The target is a bacterial protein of the nucleotidyltransferase substrate binding family.

Target sequence: MADAEIRWMQRFDNFKRAHLQFKNALQLMRERSLSDLEKQGLIQAFEFTYELAWNLLRDYLMWQGDANLAGSRDTFREAFKRDLIKDGHAWMAMLQDRNRTVHTYNESTANEIISQIELIYAGLFSELELTFNRLNISD

Starting minibinder sequence: EIDPDDIFFKIFELMFKPSRNPSDDKENAKKIVPPLKKYLKENKGDEDFSENFVKIINRMIEILEELI

Folding the sequences together gives this model.
């Protein structure tokens, strides 16, 4: 029966919930300028959704038999090879921007990262959700 | 009555839908911070609870504590 859930499927459910909250934050940006609190919240939503996204990829690849994925960089390389993601360079750029928000927060850096989130990274999360919706159904 | 797994998503609602009354924001932050700290303590060492998630949650607590 349904006596156990597969780990990547549980991770995918949490990713979808985080992605929804992230999209709600982006919708607010379309309506008005964000306050400093809202900018910090958008960055936190981005970081949270990113963490679930790369762990989703890792959990799926491990379920497929890929052991010894050391971290997100190795995970993105393998995910690209398997056509789970189409733009490995964009995922690597997203990793770099996530690292910047963790170590240093200032308004200039936040605005640069928020711009990239809107222009590029939001699309990566949307593509990932579509991909895993298809994988979830075919299983 | 808040599901511990849902607490992260409630914090985002607070941050993205601030009340037009600042004292409501303070009251909502006071409701969220103690359960969030309890969740961190109870989930320490959980396989799905990475160092990066702990860092993200701690930053959220810091942000909310500025409202209190």

Every structure and binding outcome described here is computed rather than measured.

Round 1 tests F53L/R59K/M60I in the binder's third helix. F53 rests against target F48, E51 and L52. R59 and M60 both touch target Q44, and R59 also forms a salt bridge to target E47 and a hydrogen bond to the target backbone at T101. The mutations leave the predicted hold on the target about as it was, so the starting sequence remains the working design. The Q44 contacts survive, but L53 loses target L52 and K59 makes neither polar link, suggesting that those interactions are dispensable here.

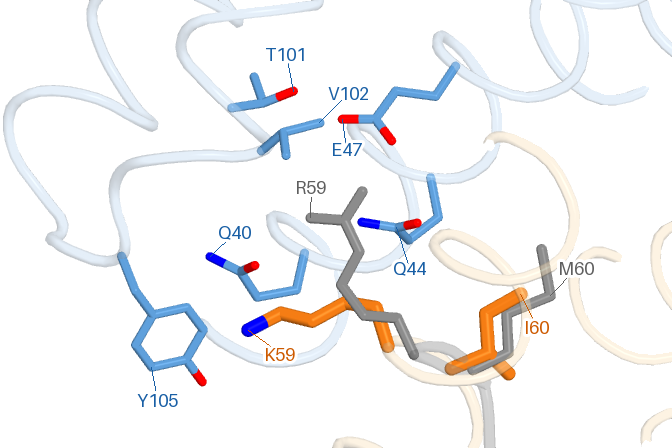
R59K and M60I near target Q44, E47 and T101, with old side chains gray, new ones orange and target residues blue. These views use one predicted model apiece and draw its polar contacts as dashes; only those that persist from model to model count as bonds in the text.

Round 2 tries F8L/I56L/R59L. Binder F8 and I56 share target F48, while I56 and R59 both reach target E47. Once these mutations are made, the binder is predicted to bind more loosely, and they are dropped. No reliable bound arrangement emerges, so the loss cannot be traced to a particular leucine.

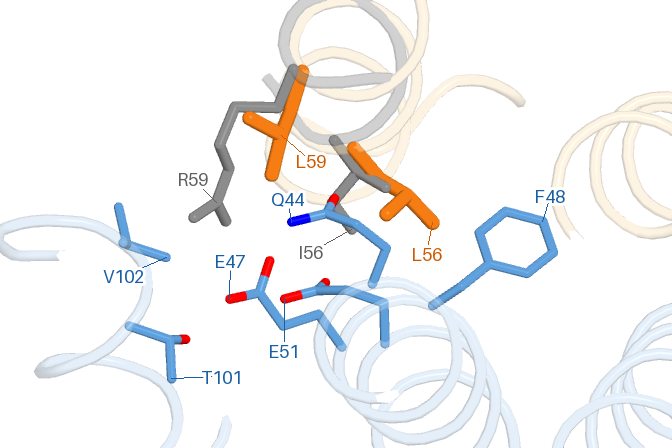
R59L and I56L, overlaid on the earlier design's pose, near target Q44, E47 and F48.

Round 3 brings F9I/S19L/K55R. In the binder's first helix, F9 lies against target R17, A18 and F48; S19 and K55 have no steady partner. When the mutations are introduced, predicted binding improves, and the variant becomes the working design. I9 touches target R17 and Q21, L19 stays free, and R55 reaches target V102 despite the like charge of target R98 nearby. Binder R59 trades its salt bridge for a hydrogen bond to target Q40. A better fit at position 9 or the reach of R55 may help, but neither is tested alone.

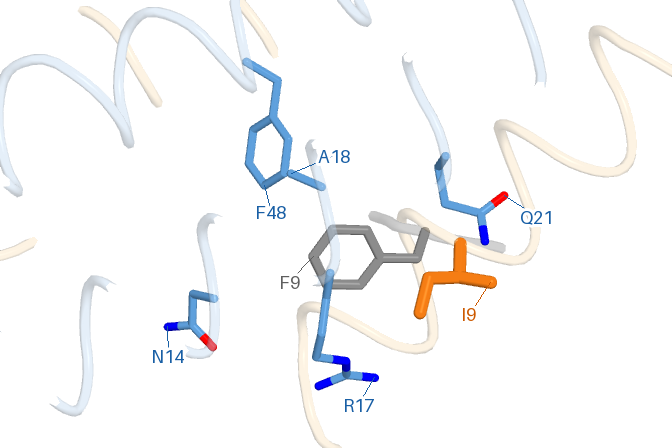
F9I beside target R17, A18, Q21 and F48.

Round 4 examines I9L/F16M. Binder I9 contacts target R17 and Q21, and F16 covers target A25, L28, G41 and L42. The variant is predicted to lower affinity and is set aside. Its placement on the target is uncertain. Both replacements are hydrophobic, so shape may matter at one or both sites.

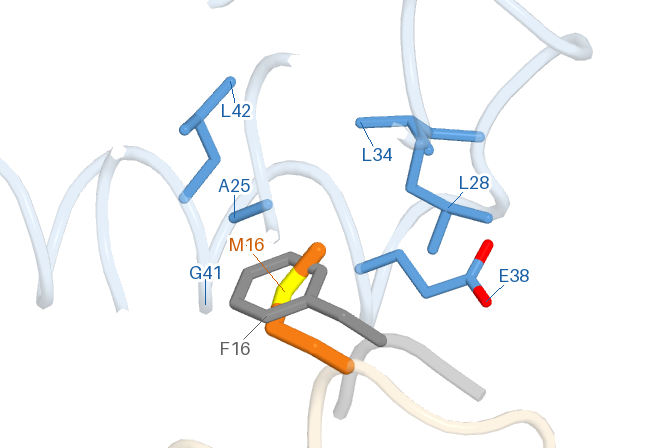
F16M among target A25, L28, G41 and L42.

Round 5 evaluates F8M/F12V in the first helix. Both phenylalanines touch target F48, and F12 also meets target Q21 and A45. The result is a far tighter predicted binder, which becomes the working design. M8 keeps target F48, V12 keeps target Q21 and A45, and binder I63 gains target G41, although binder R20 loses a salt bridge to target E38. Removing bulky rings may let the helices settle more closely against the target.

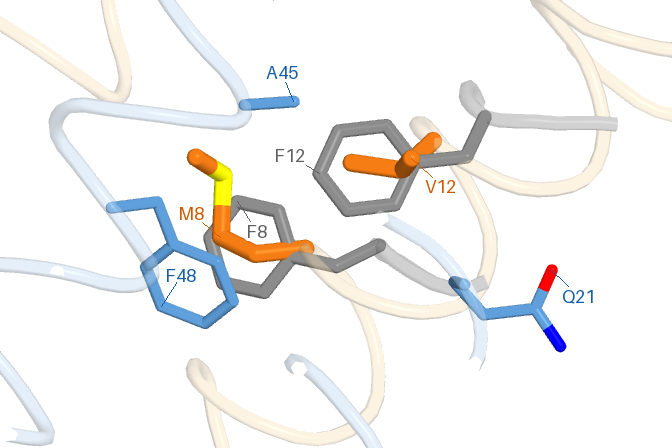
F12V and F8M facing target Q21, A45 and F48.

Round 6 makes V12Q/E13D/R59N. Binder V12 sits against target Q21 and A45, E13 against target Q21, and R59 against target Q40 and Q44. The mutations leave the modelled hold far looser and are discarded. Q12 retains only target A45, while D13 and N59 merely graze the surface. The shorter side chains at 13 and 59 probably lack the necessary reach.

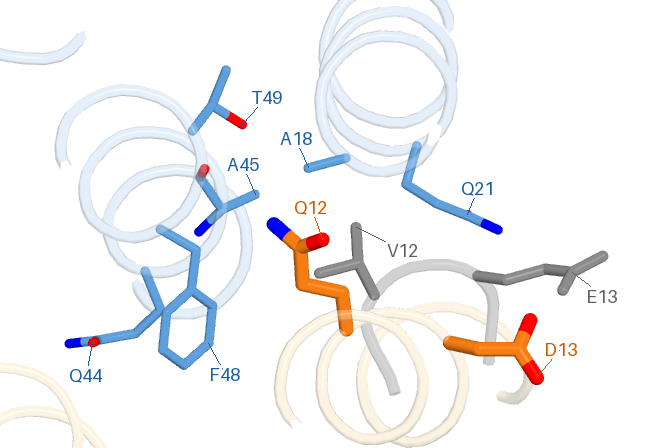
V12Q and E13D near target Q21, Q44 and A45.

Round 7 tests M8Y/K17M/E66L. Binder M8 contacts target F48, K17 brushes target L28 and R32, and E66 leans on target L37. With these mutations, the binder is expected to bind far more loosely, so the working design stands. No dependable complex is predicted, leaving crowding by the tyrosine ring as only one possible cause.

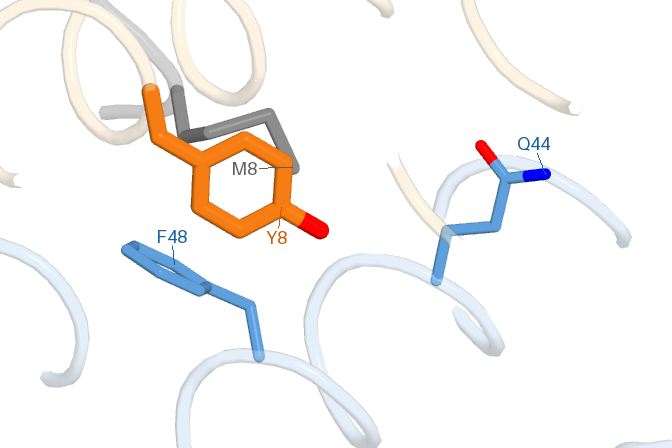
M8Y beside target Q44 and F48.

Round 8 tries I9Y/K17D/R55M. Binder I9 now lies against target R17, A18 and F48, K17 remains peripheral, and R55 touches target V102 and pairs with target E47. When the mutations enter the working design, computed binding declines sharply, and they are not kept. Y9 contacts target R17 and Q21, while M55 keeps target V102 but cannot form the salt bridge. Binder V12, E13 and I56 also lose contacts, despite gains by M15 and R20. The lost charge or the larger ring may unsettle the interface.

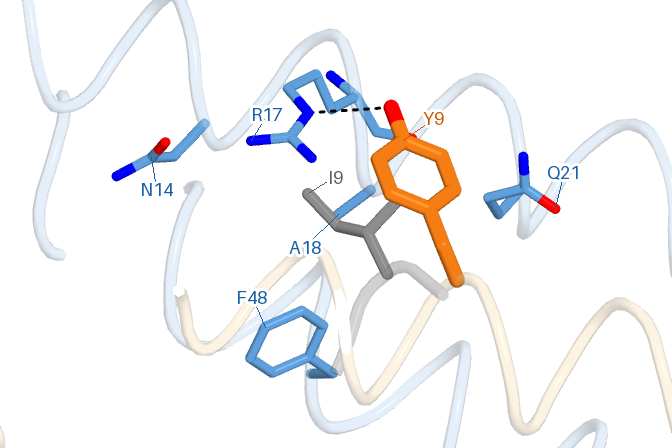
I9Y near target R17, A18, Q21 and F48.

Round 9 combines I9K/R59K/M60L. Binder I9 occupies the patch around target A18 and F48; R59 hydrogen-bonds to target Q40 and, like M60, touches target Q44. The variant is classed as strongly affinity-lowering in the prediction and is rejected. It cannot be placed with confidence, but burying a lysine charge at position 9 would plausibly be costly.

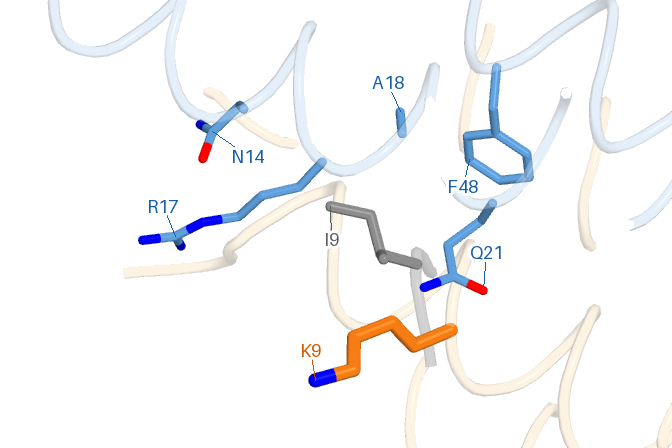
I9K beside target R17, A18 and F48.

Round 10 evaluates D3S/D6E/E66K. Binder D3 grazes target N14, D6 forms a salt bridge with target R17, and E66 contacts target L37. The resulting binder is predicted to be looser than the working design, which is retained. K66 still touches target L37, but S3 has no steady partner and E6 hardly meets target R17. Glutamate preserves the charge, yet its extra length may spoil the geometry of the salt bridge.

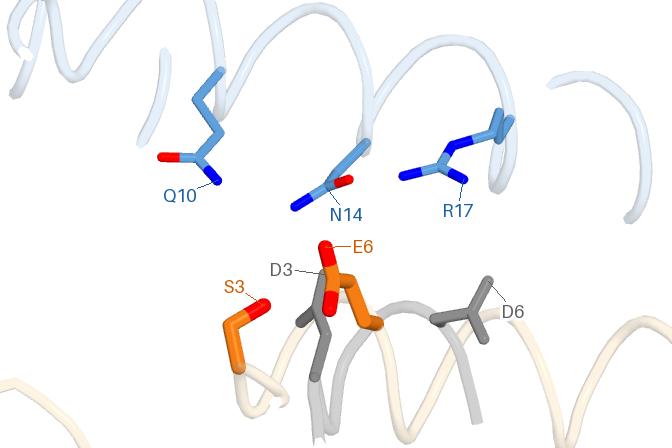
D6E and D3S near target Q10, N14 and R17.

Round 11 introduces F16D/P18N/R55N. Binder F16 spans target A25, L28, E38, G41 and L42, P18 skims target L28, and R55 engages target E47 and V102. The mutations leave the predicted grip much weaker and are abandoned. No trustworthy pose is available. Aspartate seems ill suited to a largely nonpolar patch bordered by acidic target E38, and asparagine cannot replace the charge of R55.

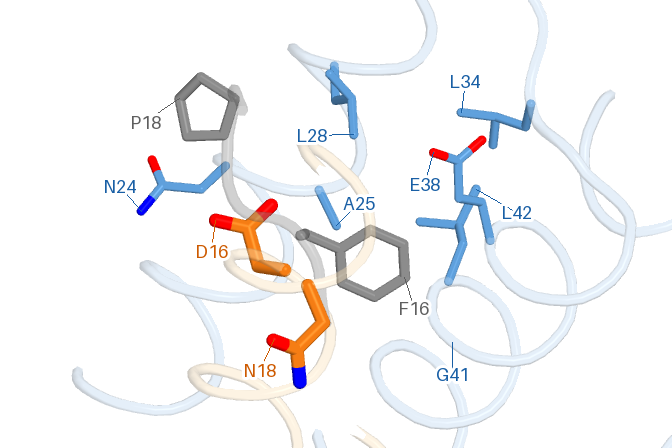
F16D and P18N near target A25, L28, E38 and L42.

Round 12 makes K31E/I57A/M60I. Binder K31, in the second helix, and I57, in the third, have no steady target contact, while M60 touches target Q44. Once the mutations are in place, the binder is predicted to bind more tightly, and all three pass into the working design. I60 keeps target Q44, E31 and A57 remain without partners, and binder F53 loses target F48. These contacts do not explain the gain.

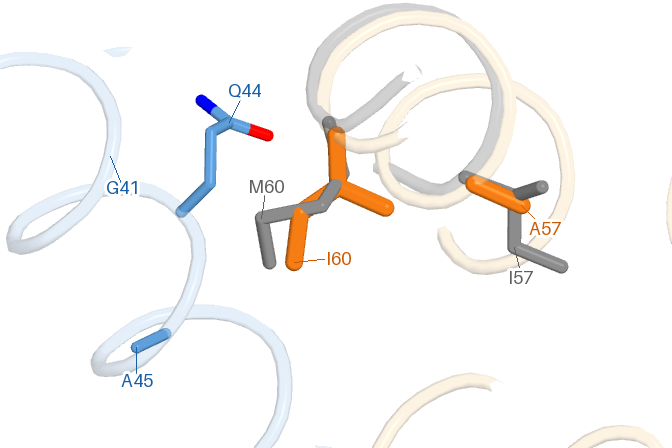
M60I and I57A with target G41, Q44 and A45.

Round 13 tests R20I/S50T in the binder's loops. R20 has no lasting target contact at this stage, and S50 only brushes target E51. When the pair is introduced, predicted binding falls steeply, and the working design is unchanged. The bound arrangement is unresolved. Both new residues branch close to the backbone, which might disturb the loop conformations.

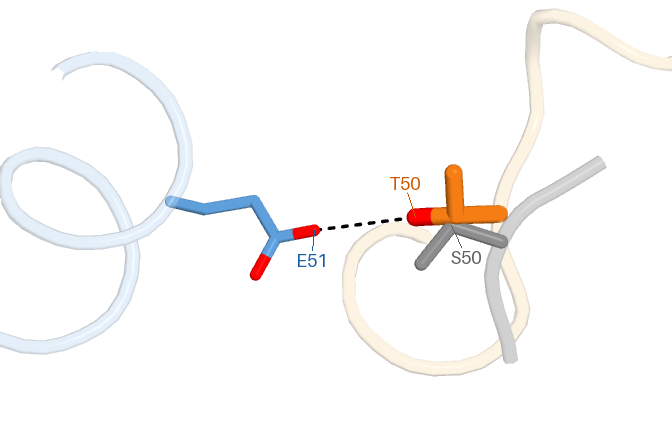
S50T beside target E51.

Round 14 examines I9V/I63W/E66R. Binder I9 contacts target N14, R17, A18 and F48; I63 fits against target L37, Q40 and G41; and E66 shares target L37. The variant is predicted to reduce affinity greatly and is dropped. Without a credible pose the cause is conjectural, but tryptophan may be too large for its site, or valine too small.

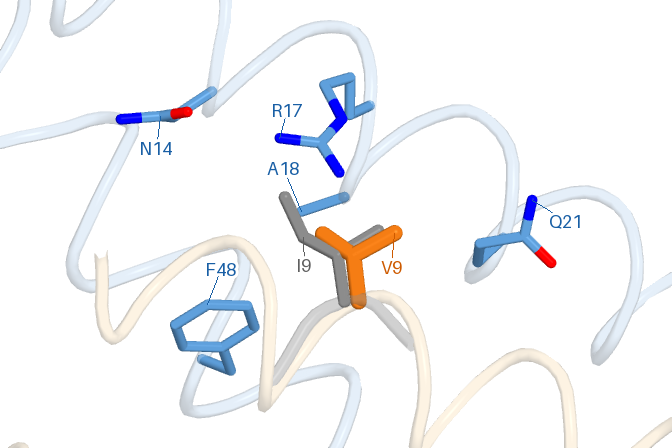
I9V among target N14, R17, A18 and F48.

Round 15 evaluates F16L/S50T. Binder F16 covers the patch around target A25 and L42, and S50 lies at the fringe by target E51. The outcome is a far looser predicted binder, which is not carried forward and has no well-defined placement. Leucine may underfill the ring's site, although S50T also appears in round 13 and could contribute to both losses.

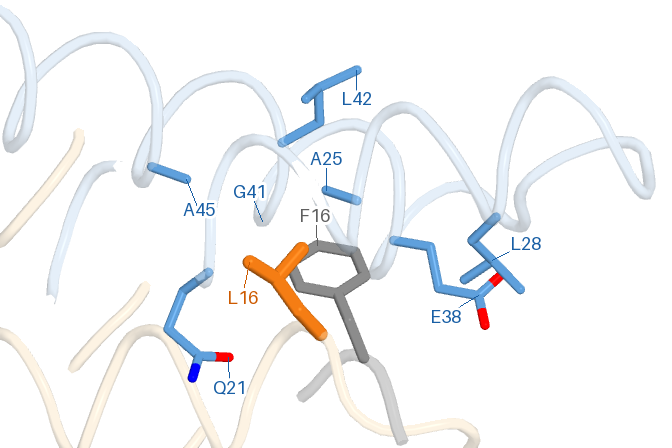
F16L facing target A25, L28, G41 and L42.

Round 16 tries E13Q/S50L. Binder E13 rests on target Q21, and S50 lightly touches target E51. The mutations leave the computed hold far looser, and neither is kept. The complex is too uncertain to show whether the lost charge or the bulkier loop residue matters more.

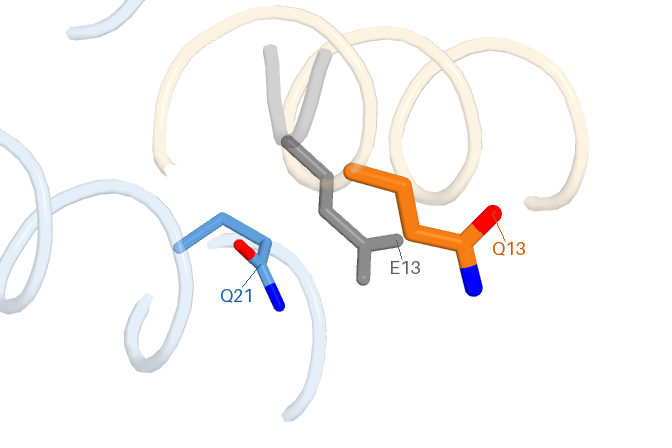
E13Q, overlaid on the earlier design's pose, beside target Q21.

Round 17 pairs R20I/E51D. Neither R20 nor the binder's own E51 contacts the target steadily. With both replaced, the binder is expected to bind much more loosely, so the working design stays. There is no reliable pose to explain this. The recurrence of R20I from round 13 casts suspicion on it without isolating its effect.

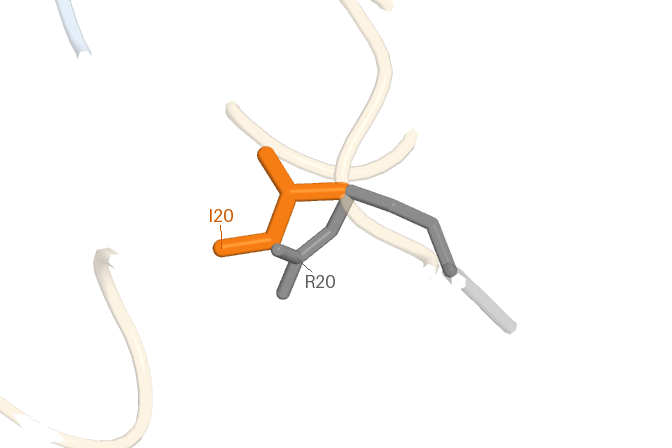
R20I, with no target residue close enough to be drawn.

Round 18 tests D6E/E13D. Binder D6 pairs with target R17, and E13 lies against target Q21. When these mutations are introduced, modelled binding declines greatly, and they are rejected. No convincing complex is obtained. Since both charges are preserved, side-chain length probably matters at one or both positions, consistent with rounds 6 and 10.

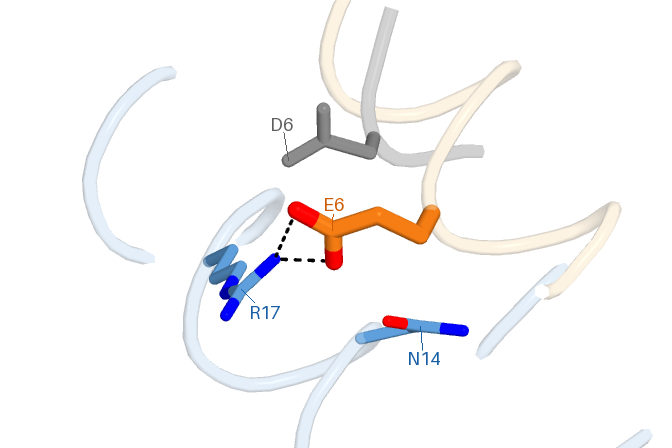
D6E near target N14 and R17.

The best design overall is the one from round 12. It carries F8M/F9I/F12V/S19L/K31E/K55R/I57A/M60I, has a confidently modelled interface, and is predicted to bind far better than the starting minibinder.

Final sequence: EIDPDDIMIKIVELMFKPLRNPSDDKENAKEIVPPLKKYLKENKGDEDFSENFVRIANRIIEILEELI

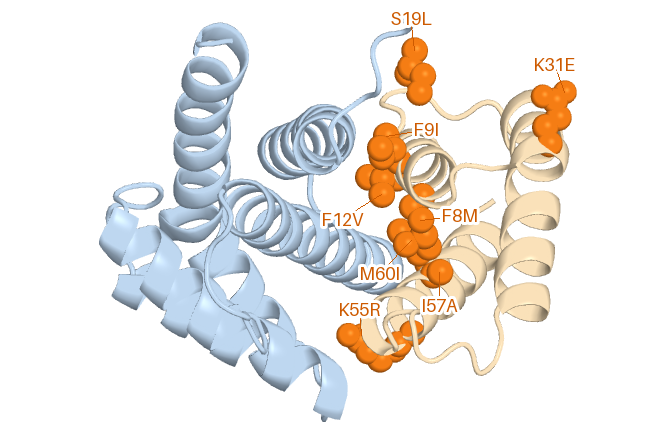
The final complex, with the target pale blue, the binder pale orange and side chains that differ from the start as orange spheres.

For this target, the predictions favor a binder that presents two helices, with nonpolar contacts flanked by polar ones. On the first helix, moderately sized M8, I9 and V12 cover the surface around target A18, A45 and F48, while aromatic F16 spans the patch around target A25, L28, G41 and L42. Short, acidic D6 pairs with target R17, and the longer E13 reaches target Q21.

On the third helix, the favored design sets aliphatic I56, I60, I63 and L67 along target F48, Q44, G41 and L37. Binder N52 hydrogen-bonds to target E51, and the long arginines R55 and R59 reach target E47 and Q40, respectively.

Because the mutations come in groups, cautions about single positions remain inferences. The predictions disfavor large rings at binder positions 8, 9, 12 and 63, polar or charged residues at 9 and 12, replacement of F16, altered acid lengths at 6 and 13, and shorter neutral residues at 55 and 59. They also favor keeping loop residues R20 and S50, even though these have little contact with the target.